Target (a bacterial thioesterase): MGPTVVEEGEFAGWMMWPQDPFEHAAGPFYFRKDEQGPVCAFRAEERHMNGLGSLHGGCFMSFADFALFGIATDELHGSEEGGAAVTVAFNAEFLAGAKPGDWIEARGEVLKAGRSILFVRGIITANGTPCLNFSGTLKRVRR

Starting nanobody: QVQLVESGGGLVQPGRSLRLSCAASGYTGIIAYMAWYRQAPGKQRELVASITILFKPKYADSVKGRFTISRDNGKNTVYLQMNSLKPEDTAVYYCNVASLQYWGQGTQVTVSS

This is the structural model for those sequences.
């Protein structure tokens, strides 16, 4: 189950995961690599908002979980075909809200990639303003 | 709306230094990511340096050890200190925020005898 290239729209040329019904419902979320490294993004829409009109905290966390894998894509796929991993720890601090139309973006780094465990951290921004500081631990799974 | 204004470019001799500044407006808080890109005549725009509020700065191989990106803690201003300038550094330098979403107008740097 590898990522596929989006063919149309604002995210044409970006990648997404085709076999993740929850991400499609919560997002969709996209990723690619540029000269600054891995980057994940989506454009916030009304359907992503909470009852107060700001980006739902669950959407932030769902996107952050997606971004753990996007940030670590090279480390996860540096071995054979097994890129599979699961999130075993996740932490986040909510710094600011976001609004419909905002460019929501995550960047980060892999702090350590071991044989079984990867430690990843990142920041989600809205139009460049920090919204969520996050970290996670990924565990490789056998396939 | 985010607006970015670069300054500090100019004509200098090889081996000299320049300091570029990028002032951002339209923000109510700290800018999480900022990058400097450059574009020489006839070439594609390329990353020079990037800085975040949490991670170590990144540099293109061609400028490592000569250029330093930094930010002013209380302001939305980032800098590029360019030392030991070479003719190959001649380009328009652009400030960027949000993964190529927001760009300044650029500042010319010319390194020539």
């Amino acid at each position: 189950m590898g990522p596929t290239v989006v063919e149309e729209g604002e995210f044409a040329g970006w990648m997404m995961w085709p076999q993740d019904p929850f991400e499609h419902a919560a997002g969709p979320f996209y990723f690619r690599k540029d000269e600054q490294g891995p980057v994940c993004a989506f454009r916030a829409e009304e359907r992503h908002m909470n009852g107060l009109g700001s980006l739902h905290g669950g959407c932030f966390m769902s996107f952050a979980d997606f971004a753990l894998f996007g940030i670590a894509t090279d480390e996860l796929h540096g071995s054979e075909e097994g890129g599979a991993a699961v999130t075993v720890a996740f932490n986040a601090e909510f710094l600011a809200g976001a609004k419909p139309g905002d460019w929501i973006e995550a960047r980060g780094e892999v702090l350590k990639a071991g044989r079984s465990i990867l430690f990843v951290r990142g920041i989600i921004t809205a139009n460049g303003t920090p919204c969520l500081n996050f970290s996670g631990t990924l565990k490789r799974v056998r396939r | 709306q985010v607006q970015l204004v670069e300054s500090g470019g100019g004509l200098v001799q090889p081996g000299r230094s320049l300091r570029l500044s990028c002032a951002a407006s339209g923000y109510t808080g700290i800018i999480a990511y900022m990058a400097w890109y450059r574009q020489a005549p006839g070439k594609q725009r390329e990353l020079v340096a990037s800085i975040t509020i949490l991670f170590k700065p990144k540099y293109a191989d061609s400028v490592k050890g000569r250029f330093t990106i930094s930010r002013d803690n209380g302001k939305n201003t980032v800098y590029l200190q360019m030392n030991s300038l070479k003719p190959e550094d001649t380009a328009v330098y652009y400030c960027n925020v949000a993964s190529l979403q927001y760009w300044g107008q650029g500042t010319q740097v010319t390194v020539s005898s």

The site lay across the target strands bearing Glu105, Arg107, Arg121 and Ile123, together with the loops around Gln36 and Asn127. All three CDRs and part of the nanobody's framework reached it. Residues are numbered sequentially along each chain, not by an antibody scheme. All structures and outcomes were computed, not measured, with each effect derived by comparing predicted interfaces.

## Y33R + Q101T

In the binder, Tyr33 lay against target Arg107 and Thr125 and hydrogen-bonded to the strand backbone, while Gln101 touched target Trp103. With Y33R + Q101T, the modelled complex seemed far more loosely bound than the start, which remained the current lead. No reliable pose emerged. An arginine beside target Arg107 may have been repelled.

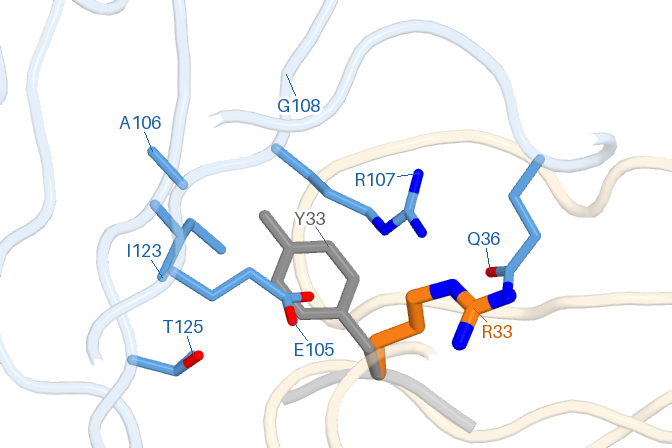
Y33R overlaid on the earlier pose, with the old side chain gray, the new one orange, and target residues including Arg107 and Thr125 blue. Each close-up shows one of several predicted models, with close polar atoms joined by dashes; only those that persist from model to model count as bonds in the text.

## L54F + F55D

In CDR2, Leu54 touched target Ile123 and bonded through its backbone to Arg121, while Phe55 covered target Arg107, Gly108, Glu109 and Arg121. The predicted interface became neither clearly stronger nor weaker, and the current lead stayed. Phe54 spread over target Arg121 to Ile123, whereas Asp55 made no lasting contact, so one ring may have compensated for the other.

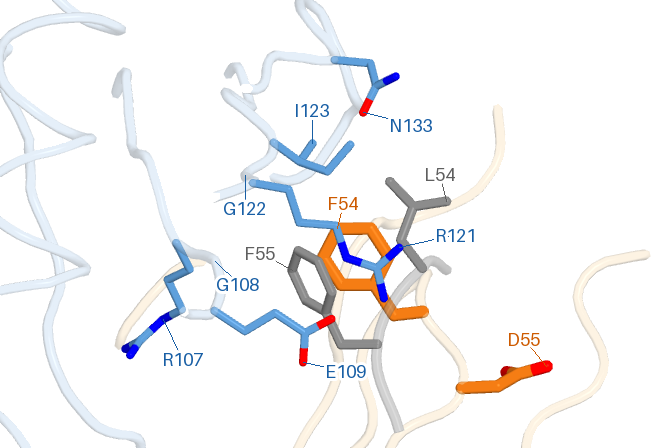
L54F + F55D beside target Arg107, Glu109, Arg121 and Ile123.

## Y27S + N96H

Binder Tyr27 bonded to the backbone of target Asn127 and rested on Gly128, while binder Asn96 grazed target Gln36. This variant was predicted to be a far looser binder than the current lead. Its placement was uncertain. Serine probably lacked tyrosine's reach, although His96 may have contributed.

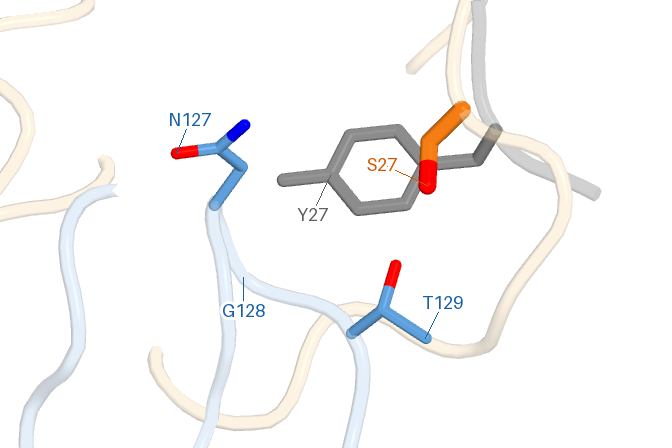
Y27S beside target Asn127, Gly128 and Thr129.

## S50Q + N96Y

Binder Ser50 sat against target Gln36, which binder Asn96 only brushed. The pair pushed predicted binding sharply downward. No dependable pose was found, but two larger side chains may have crowded the space around that glutamine.

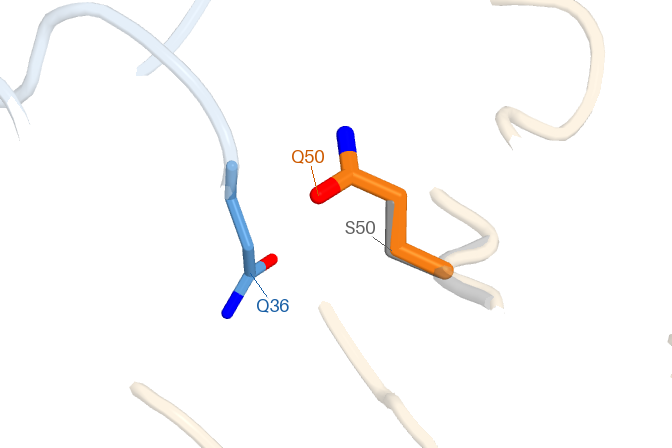
S50Q overlaid on the earlier pose, beside target Gln36.

## S99T + Y102F

In CDR3, Ser99 hydrogen-bonded to target Glu105 and Arg107, and Tyr102 to target Asn127. With these edits, the modelled complex seemed more tightly bound, and the variant became the current lead.

Thr99 kept both bonds, added a backbone bond to target Glu105 and touched Trp14. Phe102 stayed against target Asn127 without a hydrogen bond. Threonine retains a hydroxyl, and its branching may have steadied the loop, though neither edit was tested alone.

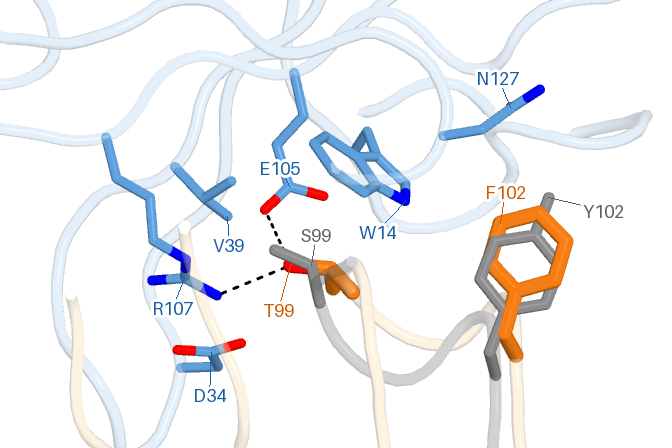
S99T + Y102F with target Trp14, Glu105, Arg107 and Asn127.

## Y33L + T52F

Binder Tyr33 now leaned only on target Arg107, and binder Thr52 had no consistent partner. Under Y33L + T52F, the interface was predicted to become stronger, and both edits were kept.

Leu33 still met target Arg107, while Phe52 reached both Arg107 and Ile123. Elsewhere, binder Ile30 gained contact with target Pro130, and binder Ser50 bonded to target Gln36. Nonpolar cover over the arginine's long stem plausibly helped.

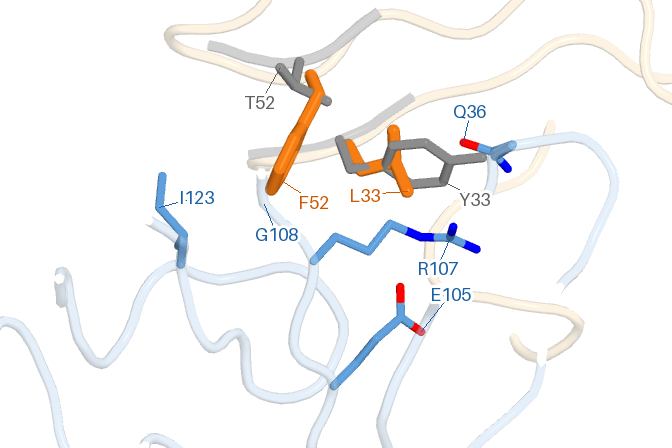
Y33L + T52F with target Arg107 and Ile123.

## G29S + L54G

Binder Gly29 made no stable contact, while Leu54 touched target Ile123 and bonded through its backbone to Arg121. The resulting nanobody was predicted to bind far more loosely than the current lead. It adopted a different pose, with Ser29 on target Thr4 and Gly54 just reaching target Lys33. These contacts did not reveal which edit caused the shift.

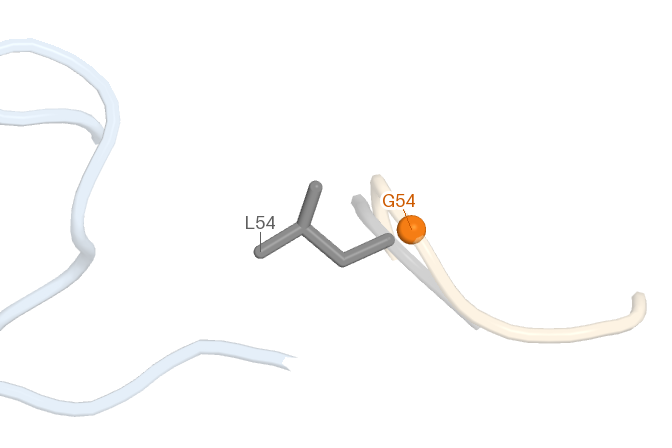
L54G with the old binder overlaid on the new pose, and no target residue near enough to draw.

## Y27Q + S50M

Binder Tyr27 bonded to the backbone of target Asn127, and binder Ser50 to target Gln36. Together, the edits pushed computed binding downward. Gln27 found no steady partner, Met50 touched target Gln36 without bonding, and binder Ile30 left target Pro130. A weaker CDR1 hold or extra bulk at position 50 could explain this.

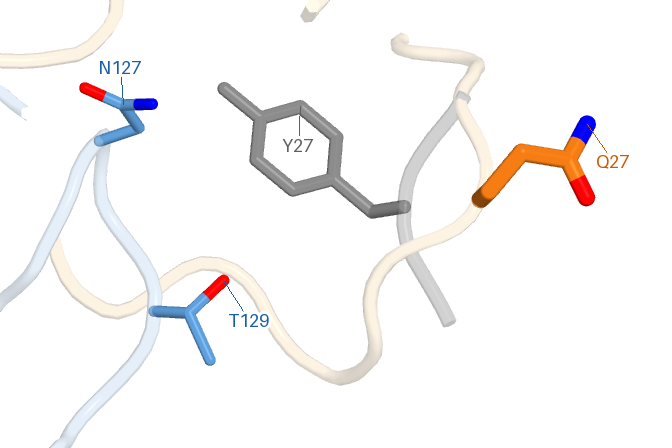
Y27Q beside target Asn127 and Thr129.

## Y27R + L100R

Binder Tyr27 held the backbone of target Asn127, while binder Leu100 skimmed target Arg32. With Y27R + L100R, the modelled complex seemed more loosely bound. Arg27 bonded to target Thr129 instead, and Arg100 sat close to target Arg32. Repulsion between these like charges may have compounded the loss of tyrosine.

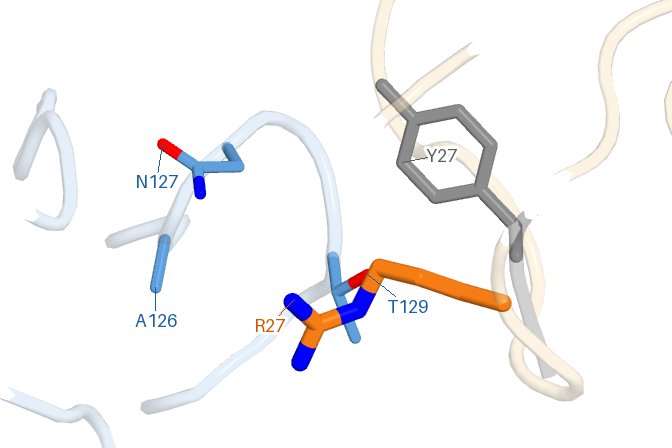
Y27R beside target Ala126, Asn127 and Thr129.

## L100G + F102Y

In CDR3, Leu100 scarcely reached target Arg32, and Phe102 rested on target Asn127. Under these edits, the predicted interface became stronger, giving a new current lead. Gly100 had no lasting contact, and the restored Tyr102 lay against target Asn127 as phenylalanine had. The contacts did not explain the gain.

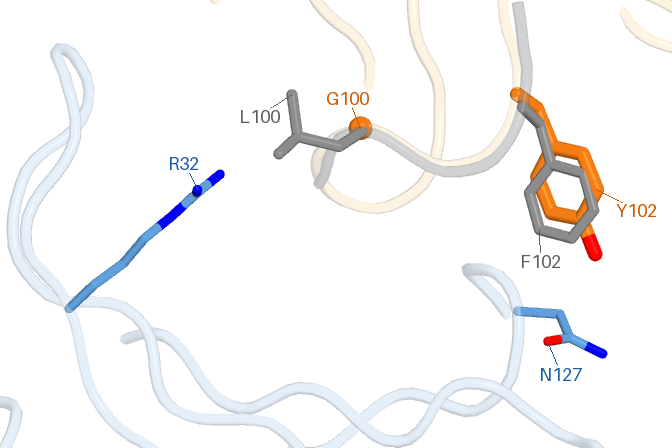
L100G + F102Y with target Arg32 and Asn127.

## S50A + L54G

Binder Ser50 hydrogen-bonded to target Gln36, and the backbone of binder Leu54 to target Arg121. The variant was predicted to be a tighter binder than the current lead and replaced it.

Ala50 touched target Gln36 without the bond, while Gly54 kept the backbone bond, which needs no side chain. L54G had fared badly alongside G29S, so its effect apparently depended on the accompanying sequence, or G29S caused that earlier loss.

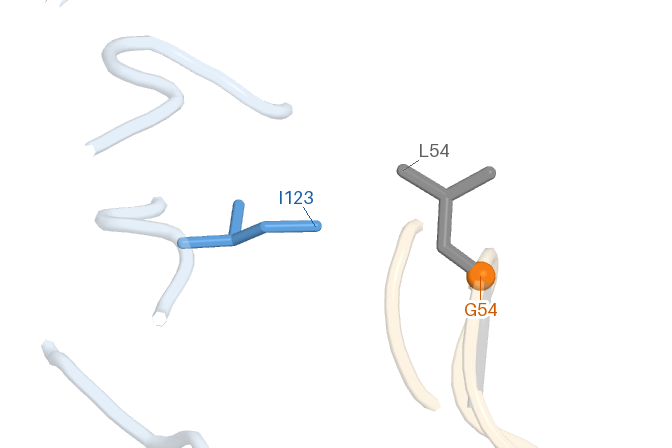
L54G beside target Ile123.

## A32I + F52T

Binder Ala32 shared a backbone-to-backbone bond with target Gly128 and touched Pro130, while binder Phe52 covered target Arg107 and Ile123. The pair drove predicted binding steeply downward.

Ile32 kept alanine's contacts and added target Ile123 and Thr125, and binder Tyr27 and Ala98 also gained contacts. Thr52, however, had no steady partner. Lost packing at position 52, or strain from the larger Ile32, may have outweighed those additions.

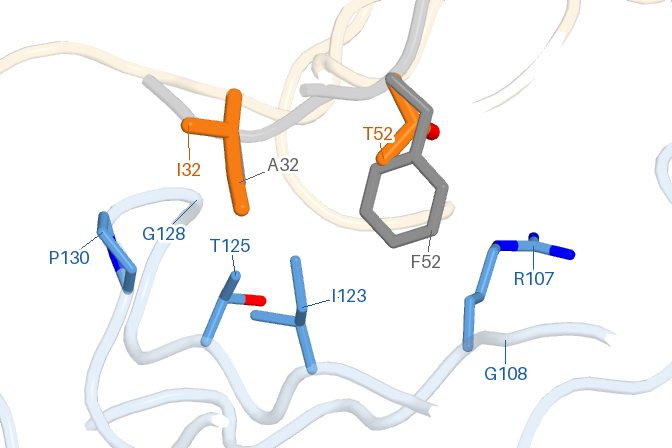
A32I + F52T with target Arg107, Ile123, Thr125 and Pro130.

## F52L + T99S

Binder Phe52 lay on target Arg107 and Ile123, and binder Thr99 bonded to target Glu105 and Arg107. With F52L + T99S, the computed complex seemed more loosely bound. Leu52 retained only target Arg107, and binder Ala98 picked up target Asn127. Ser99 kept the side-chain bonds but lost the backbone bond to target Glu105, a possible source of the decline.

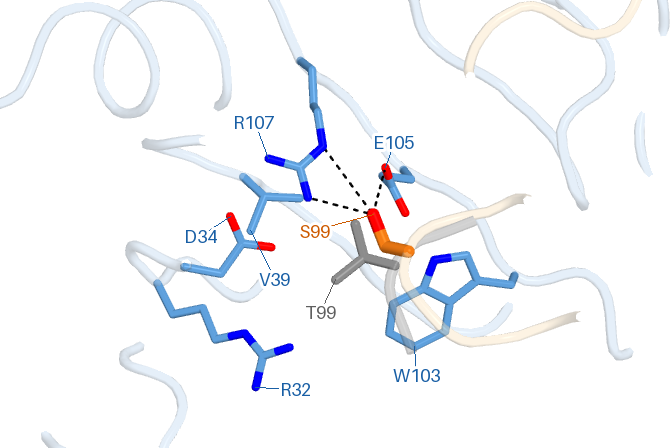
T99S with target Trp103, Glu105 and Arg107.

## I31V + F52M

Binder Ile31 touched target Gly128, and binder Phe52 spanned target Arg107 and Ile123. Under these edits, the interface was expected to become stronger, and both were carried forward.

Val31 only grazed target Gly128, which binder Tyr27 now contacted, and Met52 touched just target Arg107. The edited residues thus made less contact, leaving the gain without a clear explanation.

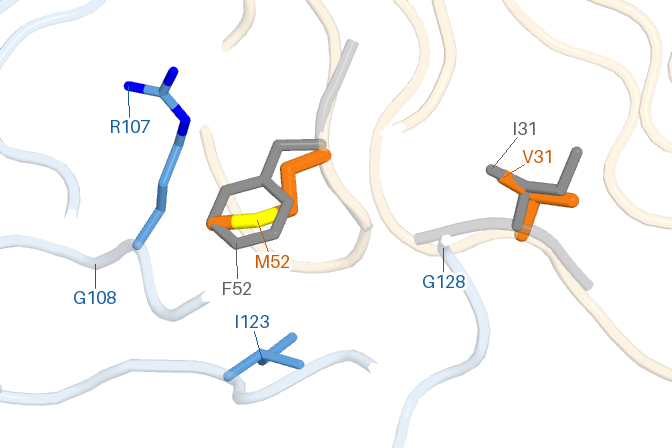
I31V + F52M with target Arg107, Ile123 and Gly128.

## M52Q + F55W

Binder Met52 rested on target Arg107, and binder Phe55 on target Gly108, Glu109, Arg121 and Ile123. This variant was modelled as a looser binder than the current lead.

Gln52 moved to target Ile123, while Trp55 gained target Arg107 and Gly122 but left Glu109. Binder Gly54 lost its backbone bond, and Ile30 lost target Pro130. The larger ring or the more polar residue at 52 may have unseated the loops.

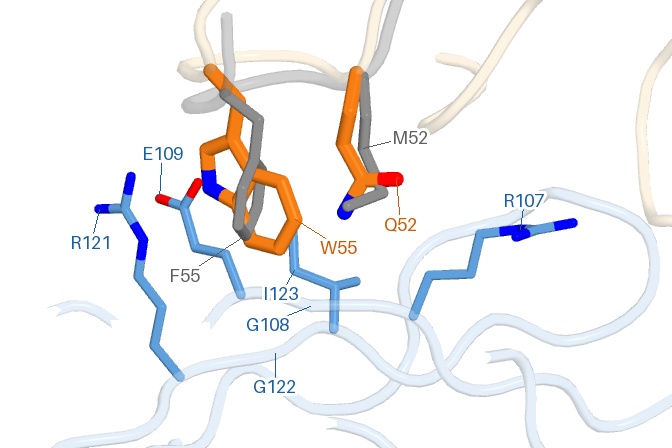
M52Q + F55W with target Arg107, Arg121 and Ile123.

## A32L + K58S

Binder Ala32 sat against target Gly128 and Pro130, while binder Lys58 touched target Gln36 and bonded to its backbone. The edits pushed predicted binding far downward. No trustworthy pose resulted. Leucine may have obstructed the close backbone pairing, and serine was probably too short to replace lysine.

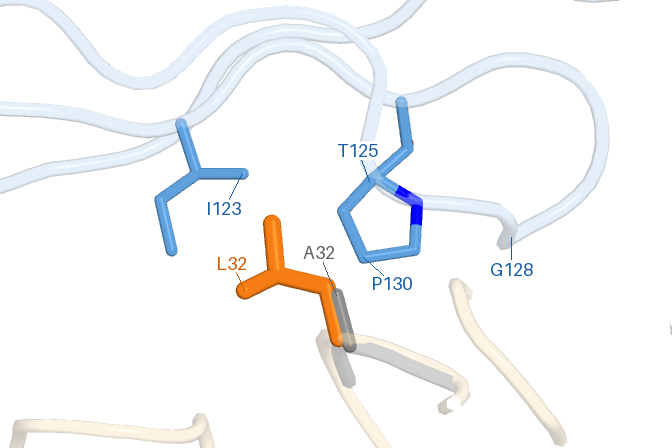
A32L overlaid on the earlier pose, beside target Gly128 and Pro130.

## I30T + T99L

Binder Ile30 touched target Pro130, and binder Thr99 bonded to target Glu105 and Arg107. With I30T + T99L, the modelled complex seemed far more loosely bound. The binder could not be placed reliably. Leucine has no hydroxyl to offer the charged pair, and Thr30 may have suited the proline less well.

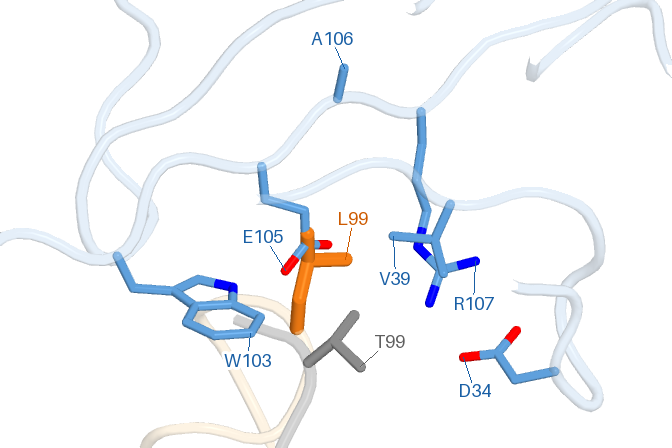
T99L overlaid on the earlier pose, beside target Glu105 and Arg107.

## The best design and what the predictions favored

The best design came from the I31V + F52M variant: QVQLVESGGGLVQPGRSLRLSCAASGYTGIVALMAWYRQAPGKQRELVAAIMIGFKPKYADSVKGRFTISRDNGKNTVYLQMNSLKPEDTAVYYCNVATGQYWGQGTQVTVSS

Relative to the start, it carried I31V + Y33L + S50A + T52M + L54G + S99T + L100G. It was predicted to bind far better, with a confidently modelled interface.

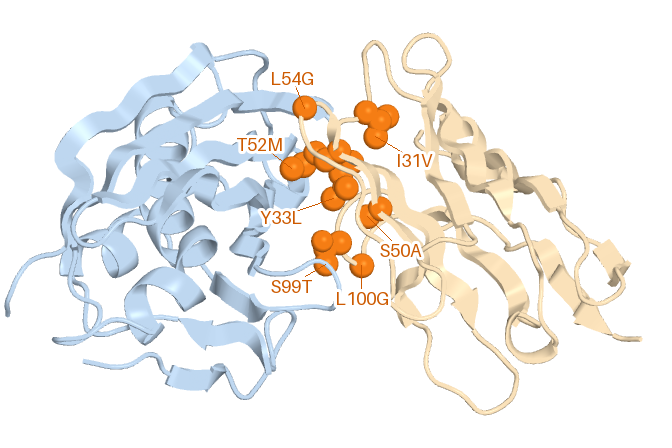
The whole final complex, with the target pale blue, the binder pale orange and side chains that differ from the start as orange spheres.

Because edits came in pairs, preferences at single positions remain inferences. Over the target strands, the predictions favored threonine at binder position 99, bonding to target Glu105 and Arg107, and a nonpolar methionine or phenylalanine at 52 against Arg107. Binder Phe55 covered the neighboring surface, while glycine sufficed at 54 for a backbone bond to target Arg121.

Along the target's Asn127 to Pro130 stretch, they favored the binder's long, hydrogen-bonding Tyr27, nonpolar Ile30 and small Ala32. Around target Gln36, they favored a small residue at binder position 50, with Lys58 and the unedited framework residues Tyr37 and Leu47 supplying hydrogen bonds to that loop.

The predictions disfavored variants that put arginine near target Arg107 or Arg32, enlarged binder positions 32 or 50, replaced Tyr27, or removed the hydroxyl at 99.